Designing an antibody Fv against a Bacillales DUF2533 protein

The Fv covers a patch on a DUF2533 domain-containing protein from Bacillales, formed by two helical stretches and the loop between them. The surface mixes aromatic and aliphatic side chains with lysines, glutamates and exposed loop backbone. All structures and outcomes described here come from computational prediction and assessment of the interface, not from measurement.

Target sequence: MRILPTVYKAKSEIARLEKYVFLAESYGEQTLEKQIIKHYAYIGSISKTVAHLNEKRANEGLAPIELSYAKEVIQSKPADALHRMVRTRYRQKMRHLQY

Starting design: VH: EVHLQQSGPELVKPGASVKMSCKTSGYTFTKGNMHWMKQSHGKSLEWIGGILPSNSVTTYNQKFKVRATLTVGRSSSTAYMDLRSLTSEDSAVYYCVRIAKSLFVIEDVWGAGTTVTVSS VL: DIVLTQSPGSLTVSLGQRATISCRASESVLFYGINYLHWYQQKPGQSPKLLIYRGSNLEFGIPARFNGSGSGTDFALTINPVEADDVATYFCQQDTNSPRTFGGGTKLEIK

In silico complex, binder last:
């Protein structure tokens, strides 16, 4: 059960999430790396992201993506603000699971 | 009532820069995204970019990224666009647009436009 | 960039008739269950006004005689019945992927 935050903390989180949505909705898919980043932002699971993209790629006659490659892209040096946000969220999630 | 008041027409020479403004009223300036659109006479619209006023995060159409800069003055509830190195192809009407999205609805409010004429 | 192709480029109808404007996208604008395709009206000398958002949702204050339909790559705006106030240019617009893009427009005229 989540504890209801204080009003100030709630406003701060709303502002952070508004930035996240603005960046994600304004994000292009011109490269494979950007496709991985954008779809990971929408799906929240790297494995499901790869599955989704591989379905699209198969329909377009393109080679499938390896899961390891998608993980590498997410964890690489951020190329932009959305990439940084999803990388931070991924690393926080991985630290939780490890402990 | 949401209102966007855009700055007056600009007549400039090739190579010049213009900075146009979009003063807002009737809502909390940091609520909603501000976008800028170009419409050449008798033609369709092109998206230039957008800015989130609360923290000045910007996104740009790559076509305009080198020459356009979006900023805000939060204390004056005003959005700005600086467009540089103008050519005759930049002669157009430029709109500011406030877009407010929720899960269920989209609301946009358009300014009346700023006409830029680039003369040789 | 996603190219939106509108047809026809111009359309002339009689008052009270049905007008149908199509918009075809070069790539699907259906993204995680939502069609990111919107319709705008621009009357002469005015700024654009949102009519339909996300394929088929009527914007607040827009008359019910405007209807959006379609999904994925093929969309239509239907005006039925056409009234004198509907003389305008109509644009489809997508924001599925950056950059946001617009169709070339369809000019509606009345005989």
């Amino acid at each position: 059960m989540r504890i209801l935050p204080t009003v100030y903390k709630a406003k701060s989180e709303i502002a952070r999430l508004e930035k996240y949505v603005f960046l994600a909705e304004s994000y292009g898919e011109q490269t494979l790396e950007k496709q991985i980043i954008k779809h990971y932002a929408y799906i929240g699971s790297i494995s499901k992201t790869v599955a989704h993209l591989n379905e699209k790629r198969a329909n377009e006659g393109l080679a499938p993506i390896e899961l390891s490659y998608a993980k590498e892209v997410i964890q690489s040096k951020p190329a932009d603000a959305l990439h940084r946000m999803v990388r931070t969220r991924y690393r926080q999630k991985m630290r939780h699971l490890q402990y | 009532e949401v209102h966007l008041q855009q700055s007056g027409p600009e007549l400039v020479k090739p190579g010049a820069s213009v900075k146009m403004s979009c003063k807002t009223s009737g809502y909390t300036f940091t609520k909603g995204n501000m976008h800028w659109m170009k419409q050449s006479h008798g033609k369709s619209l092109e998206w230039i970019g957008g800015i989130l006023p609360s923290n000045s995060v910007t996104t740009y159409n790559q076509k305009f990224k080198v020459r356009a800069t979006l900023t805000v003055g939060r204390s004056s509830s005003t959005a700005y666009m600086d467009l540089r190195s103008l050519t005759s192809e930049d002669s157009a009407v430029y709109y500011c647009v406030r877009i407010a999205k929720s899960l269920f609805v989209i609301e946009d409010v358009w300014g009346a436009g700023t006409t830029v004429t680039v003369s040789s | 960039d996603i190219v939106l192709t509108q047809s026809p480029g111009s359309l002339t109808v009689s008052l009270g008739q049905r007008a149908t404007i199509s918009c075809r996208a070069s790539e699907s604008v259906l993204f995680y269950g939502i069609n990111y395709l919107h319709w705008y009206q621009q009357k002469p000398g005015q700024s654009p006004k949102l009519l339909i958002y996300r394929g088929s949702n009527l914007e607040f204050g827009i008359p019910a005689r405007f209807n959006g339909s379609g999904s994925g790559t093929d969309f239509a705006l239907t005006i039925n019945p056409v009234e004198a106030d509907d003389v305008a240019t109509y644009f489809c617009q997508q924001d599925t992927n950056s950059p946001r893009t617009f169709g070339g427009g369809t000019k509606l005229e009345i005989k």

Numbering runs sequentially along each chain and follows no antibody scheme. Binder residues are marked VH or VL, and unmarked residues belong to the target. At the start, VH CDR-H1 and CDR-H2 surround F22 on the first helix, while VH K101 forms a salt bridge with E25. VL CDR-L3 follows the loop, and CDR-L1 rests against K38, H39, Y42 and I43 on the second helix. Each round mutates the working design, the best so far, and is compared with it.

Round 1. VL Y32S, in CDR-L1, makes predicted binding much weaker. The tyrosine hydrogen-bonds to H39 and lies against H39, Y42 and I43, whereas the serine variant cannot be placed on the target with confidence. Serine keeps a hydroxyl but has neither the reach nor the broad ring, which this part of the helix probably needs. The starting sequence remains the working design.

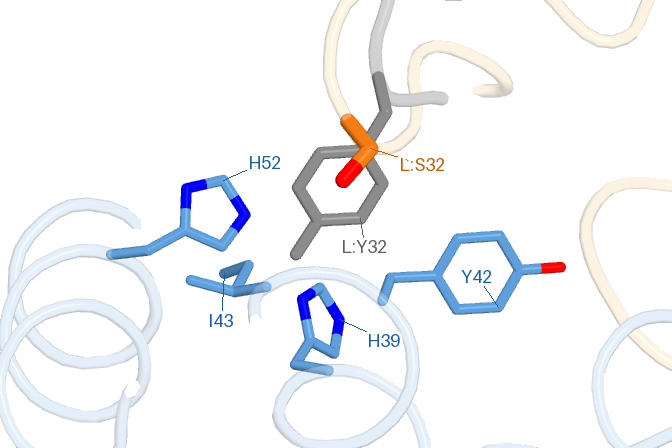
VL Y32S near target H39, Y42, I43 and H52, with the old side chain gray, the new one orange and target residues blue. Here and below, any dashes link polar atoms that lie close in one sampled model; some don't hold up in repeat predictions, and the text doesn't count them.

Round 2. VH N55S, in CDR-H2, comes out ahead in the prediction. Asparagine and serine both only graze K19, so the local contacts do not explain the gain. Elsewhere, VL N97 picks up a hydrogen bond to the backbone of E29, which may reflect a small shift in how the Fv sits. VH S55 joins the working design.

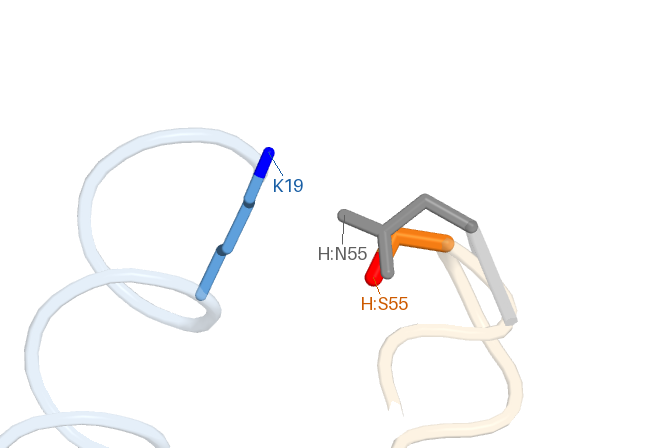
VH N55S beside target K19.

Round 3. VL N97S, in CDR-L3, leaves predicted binding about the same. Asparagine rests against E29 and hydrogen-bonds to both its side chain and its backbone, while serine keeps only the backbone bond. The lost side-chain contacts apparently add little, perhaps because water serves an exposed glutamate about as well. The working design keeps VL N97.

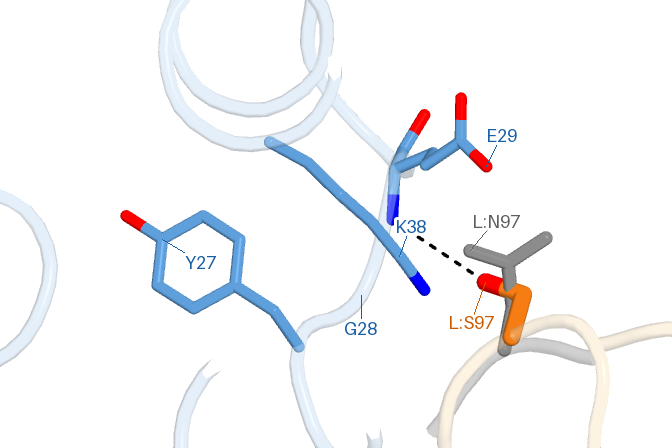
VL N97S with target Y27, G28, E29 and K38.

Round 4. For VL R100F, also in CDR-L3, the predicted effect is positive. Arginine has no consistent partner on the target, but phenylalanine settles against S26, and VL S98 gains a main-chain hydrogen bond with Y27. The ring plausibly fills space over the small serine and helps the two loops meet. The gain comes despite the loss of the VH K101 salt bridge to E25 and the VL N97 bond to the E29 backbone. VL F100 is carried forward.

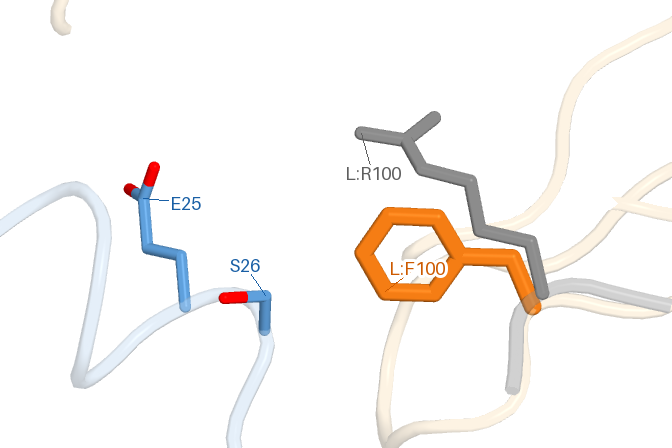
VL R100F with target E25 and S26.

Round 5. VL S98D, in CDR-L3, falls far behind in the prediction. Aspartate retains the backbone hydrogen bond to Q30 but loses the main-chain pairing with Y27. Where two backbones approach this closely, a larger, charged group is probably hard to accommodate, and nearby E25 and E29 may make a negative charge less welcome still. The mutation is dropped.

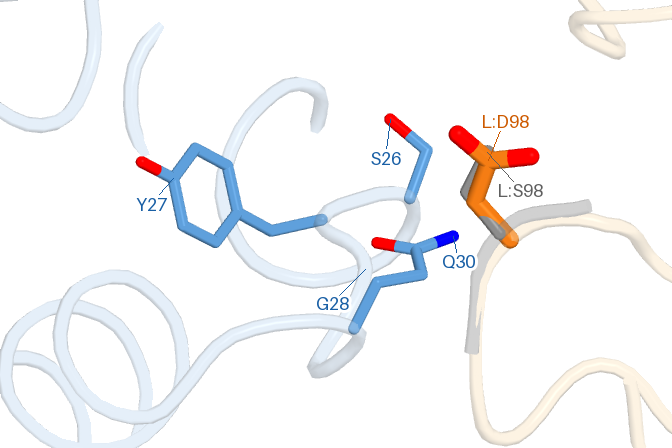
VL S98D with target S26, Y27, G28 and Q30.

Round 6. VH N33G, VH I51R, VL S98G and VL F100R together have a strongly negative predicted effect. Glycine at VH 33 gives up the contact with F22, while VH 51 only brushes F22 as either residue. VL G98 lies loosely along the target loop without the serine's backbone bonds, and arginine at VL 100 loses the contact with S26. VH H35 now meets F22 and the VH K101 salt bridge returns, but these do not compensate. Undoing round 4 probably contributes, although the loss cannot be assigned to any one mutation. None is kept.

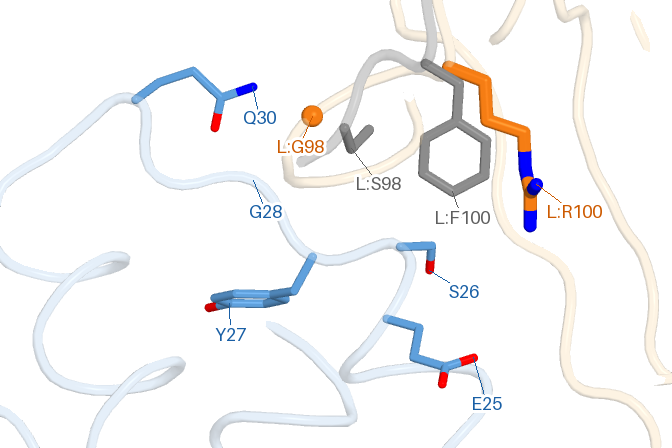
VL S98G and VL F100R with target E25, S26, Y27, G28 and Q30.

Round 7. With VH I51P, VH L52I, VH T59L and VL F100H, predicted binding is far weaker. The Fv adopts a different pose, in which VH P51 meets Y69, VH L59 meets Y69 and E72, and VL H100 hydrogen-bonds to S68. VH 52 loses K19 and F22 and finds no stable replacement, and the threonine's hydrogen bond to S26 is gone. Changing so many residues around F22 and S26 probably removes what holds the original pose, and proline may also distort CDR-H2. The working design is unchanged.

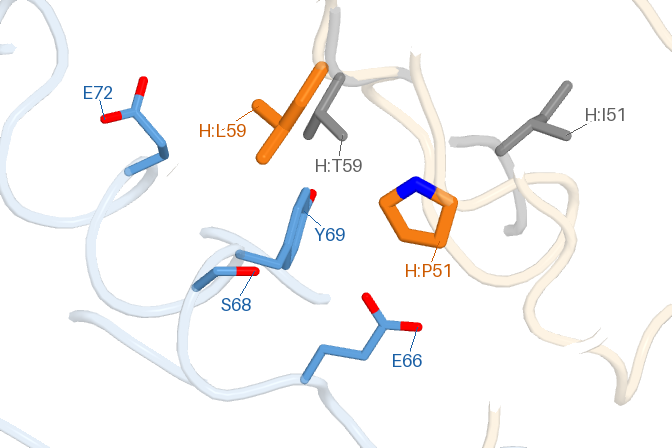
VH T59L and VH I51P with target E66, S68, Y69 and E72, the old binder laid onto the new pose.

Round 8. VH N33W, in CDR-H1, weakens predicted binding sharply. Asparagine sits against F22, but with tryptophan no reliable pose emerges. An aromatic partner for phenylalanine can look attractive, yet VH L52, V57 and T59 already surround that ring, and an indole probably has no room. VH N33 stays.

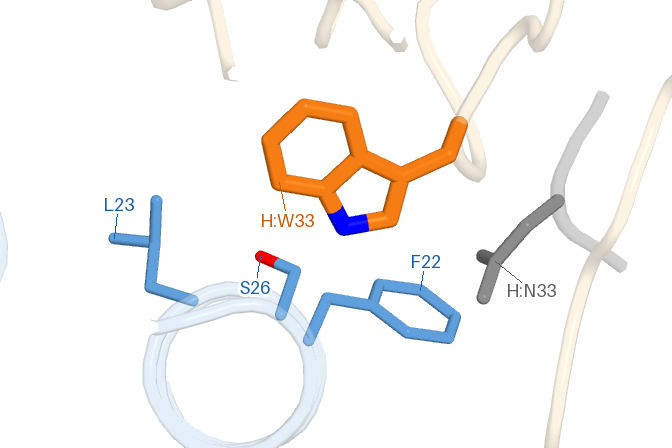
VH N33W with target F22, L23 and S26.

Round 9. VL S98G, this time alone, comes out level in the prediction. Glycine preserves the backbone bonds to Y27 and Q30 and adds one with S26. Framework residue VL D1 also gains a hydrogen bond to Q30, and VL F100 reaches E25, though these contacts bring no net benefit. The position seems to work through its main chain, with the serine side chain dispensable. Glycine by itself therefore does not account for the loss in round 6. The working design retains VL S98.

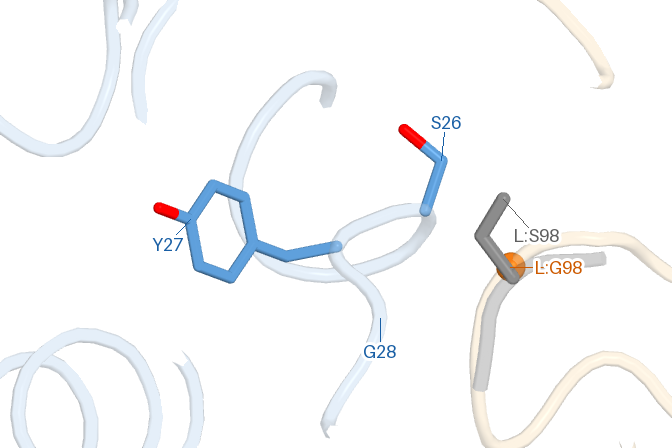
VL S98G with target S26, Y27 and G28.

Round 10. The predicted effect of VH T59W, beside CDR-H2's other contacts with the first helix, is strongly negative. Threonine touches F22 and S26 and hydrogen-bonds to S26. Tryptophan bonds to the S26 backbone and lies against S26 and Y27, but leaves F22, and VL S98 loses its main-chain bond with Y27. The bulky ring likely intrudes where CDR-L3 meets the target loop. The mutation is not kept.

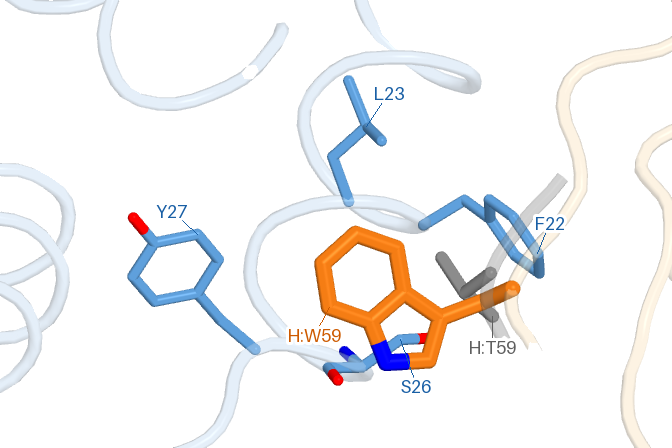
VH T59W with target F22, L23, S26 and Y27.

Round 11. VH V57A, VL V29L, VL D95T and VL S98G together make predicted binding stronger. Alanine at VH 57 keeps K19 and F22 but no longer reaches L23. VL 29 has no regular target contact before or after, and VL 95 stays at the fringe of E25. VL G98 again adds the main-chain bond with S26, VL D1 bonds to Q30, and the VH K101 salt bridge to E25 is restored. Removing an aspartate near E25 may ease charge repulsion, but no variant tests that alone. Since glycine was neutral in round 9, the gain seems to require at least one of the other mutations. All four enter the working design.

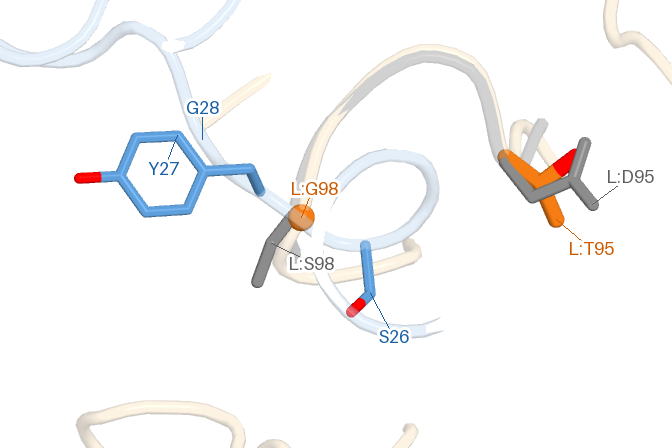
VL S98G and VL D95T with target S26, Y27 and G28.

Round 12. VH L52W, in CDR-H2, puts the design far behind in the prediction. Tryptophan touches E18, K19 and F22, just as leucine does. Around it, VH H35 gains contact with F22 and VH W47 with S26, while VH A57 loses F22 and VL D1 loses its bond to Q30. This rearrangement suggests that the larger ring forces the Fv into a poorer fit on the helix. VH L52 remains.

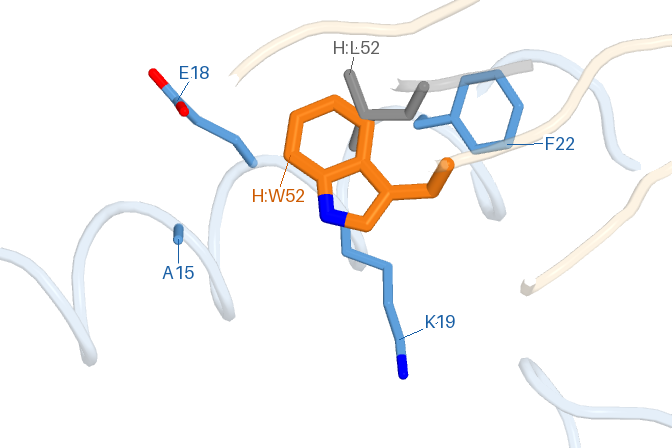
VH L52W with target A15, E18, K19 and F22.

Round 13. Predicted binding is much weaker with VL G98Y. Tyrosine lies against G28 and Q30, but the backbone bonds to S26, Y27 and Q30 all disappear. VL D1 also loses Q30, and both VL F31 and VL T96 lose K38. The ring probably wedges the light chain away from the target. Together with the aspartate and serine results, this points to room for only a very small residue. The working design keeps glycine.

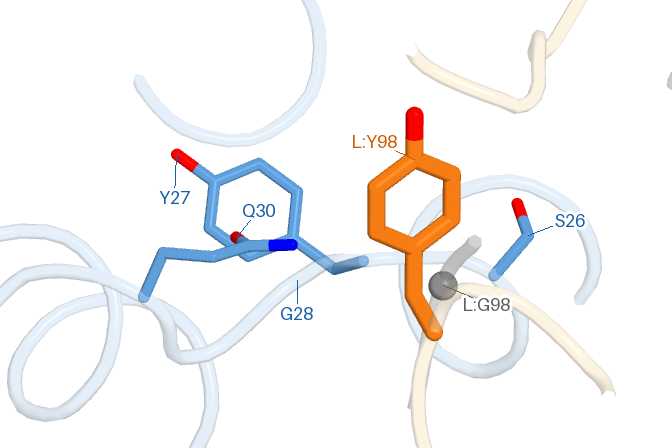
VL G98Y with target S26, Y27, G28 and Q30.

Round 14. VL Y32K has a negative predicted effect. Lysine keeps a hydrogen bond to H39, adds one to H52, and still lies along Y42 and I43, but it loses the ring's close packing with H39. Its long chain seems to replace part of the tyrosine surface, which would explain a milder loss than with serine in round 1. The extra hydrogen bond does not make up the difference, and VL Y32 stays.

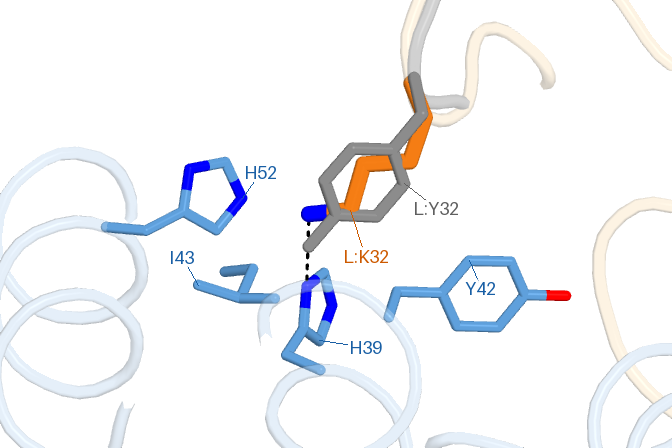
VL Y32K with target H39, Y42, I43 and H52.

Round 15. The combination of VH G32Y, VH L103E, VL T96V and VL N97D comes out far behind in the prediction. VH 32 still has no lasting target contact, and VL V96 preserves the backbone bond to K38. VL D97 forms a salt bridge with K38, touches G28 and E29 and bonds to the E29 backbone, but its charge sits close to that glutamate. VH E103 likewise brings an acid to the edge of E25. VH W47 gains contact with S26, while VL G98 loses its bond there. Charge repulsion is a plausible cause, though the mutations are not tested separately. All are discarded.

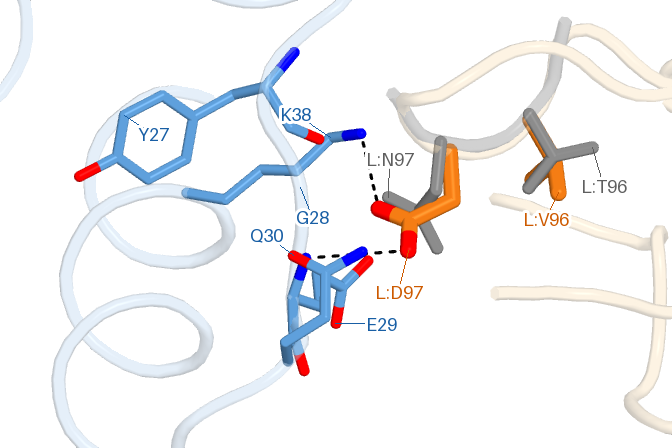
VL N97D and VL T96V with target Y27, G28, E29, Q30 and K38.

Round 16. VH M34L, in CDR-H1, makes no appreciable difference to predicted binding. Neither residue holds a contact with the target, and exchanging one hydrophobic side chain for another probably leaves the loop much as it was. The working design keeps VH M34.

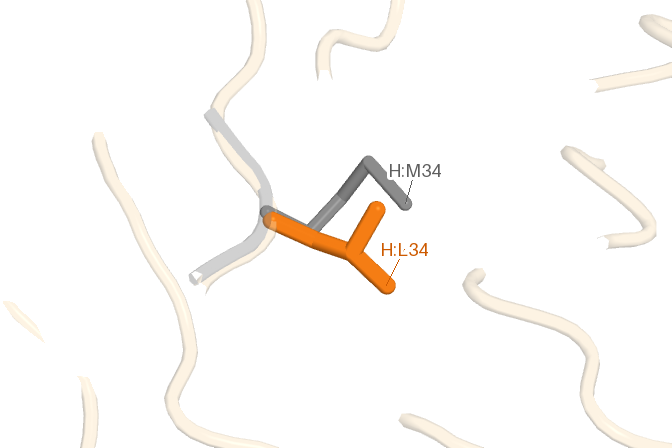
VH M34L, with no target residue close enough to be drawn.

The best design is the one from round 11, carrying VH N55S and V57A with VL V29L, D95T, S98G and R100F. Its predicted binding is far stronger than that of the starting design, and its interface is modelled with confidence.

Final design: VH: EVHLQQSGPELVKPGASVKMSCKTSGYTFTKGNMHWMKQSHGKSLEWIGGILPSSSATTYNQKFKVRATLTVGRSSSTAYMDLRSLTSEDSAVYYCVRIAKSLFVIEDVWGAGTTVTVSS VL: DIVLTQSPGSLTVSLGQRATISCRASESLLFYGINYLHWYQQKPGQSPKLLIYRGSNLEFGIPARFNGSGSGTDFALTINPVEADDVATYFCQQTTNGPFTFGGGTKLEIK

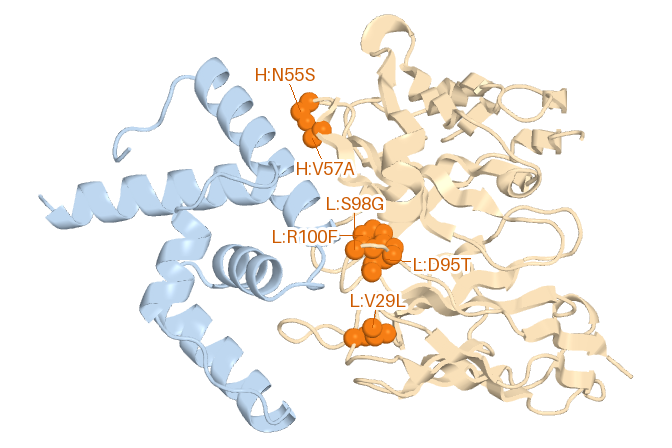
The whole final complex, with the target pale blue, the binder pale orange and side chains that differ from the start as orange spheres.

On the first helix, the predictions favor small to medium side chains around F22 and its neighbors: asparagine at VH 33, leucine at VH 52, alanine at VH 57 and threonine at VH 59, with serine at peripheral VH 55. Along the target loop, they favor glycine or serine at VL 98, allowing backbone bonds to Y27 and Q30, and phenylalanine at VL 100 over S26. VL 97 accepts either neutral polar residue tried, asparagine or serine. On the second helix, tyrosine at VL 32 is preferred against H39, Y42 and I43, with VL F31 alongside it.

The predictions argue against tryptophan at VH 33, 52 or 59, a bulky or acidic residue at VL 98, and giving up the ring at VL 32. More tentatively, they discourage added negative charge near E25 and E29. Overall they favor a close fit over extra polar contacts, since a new hydrogen bond or salt bridge often accompanies a poorer design here.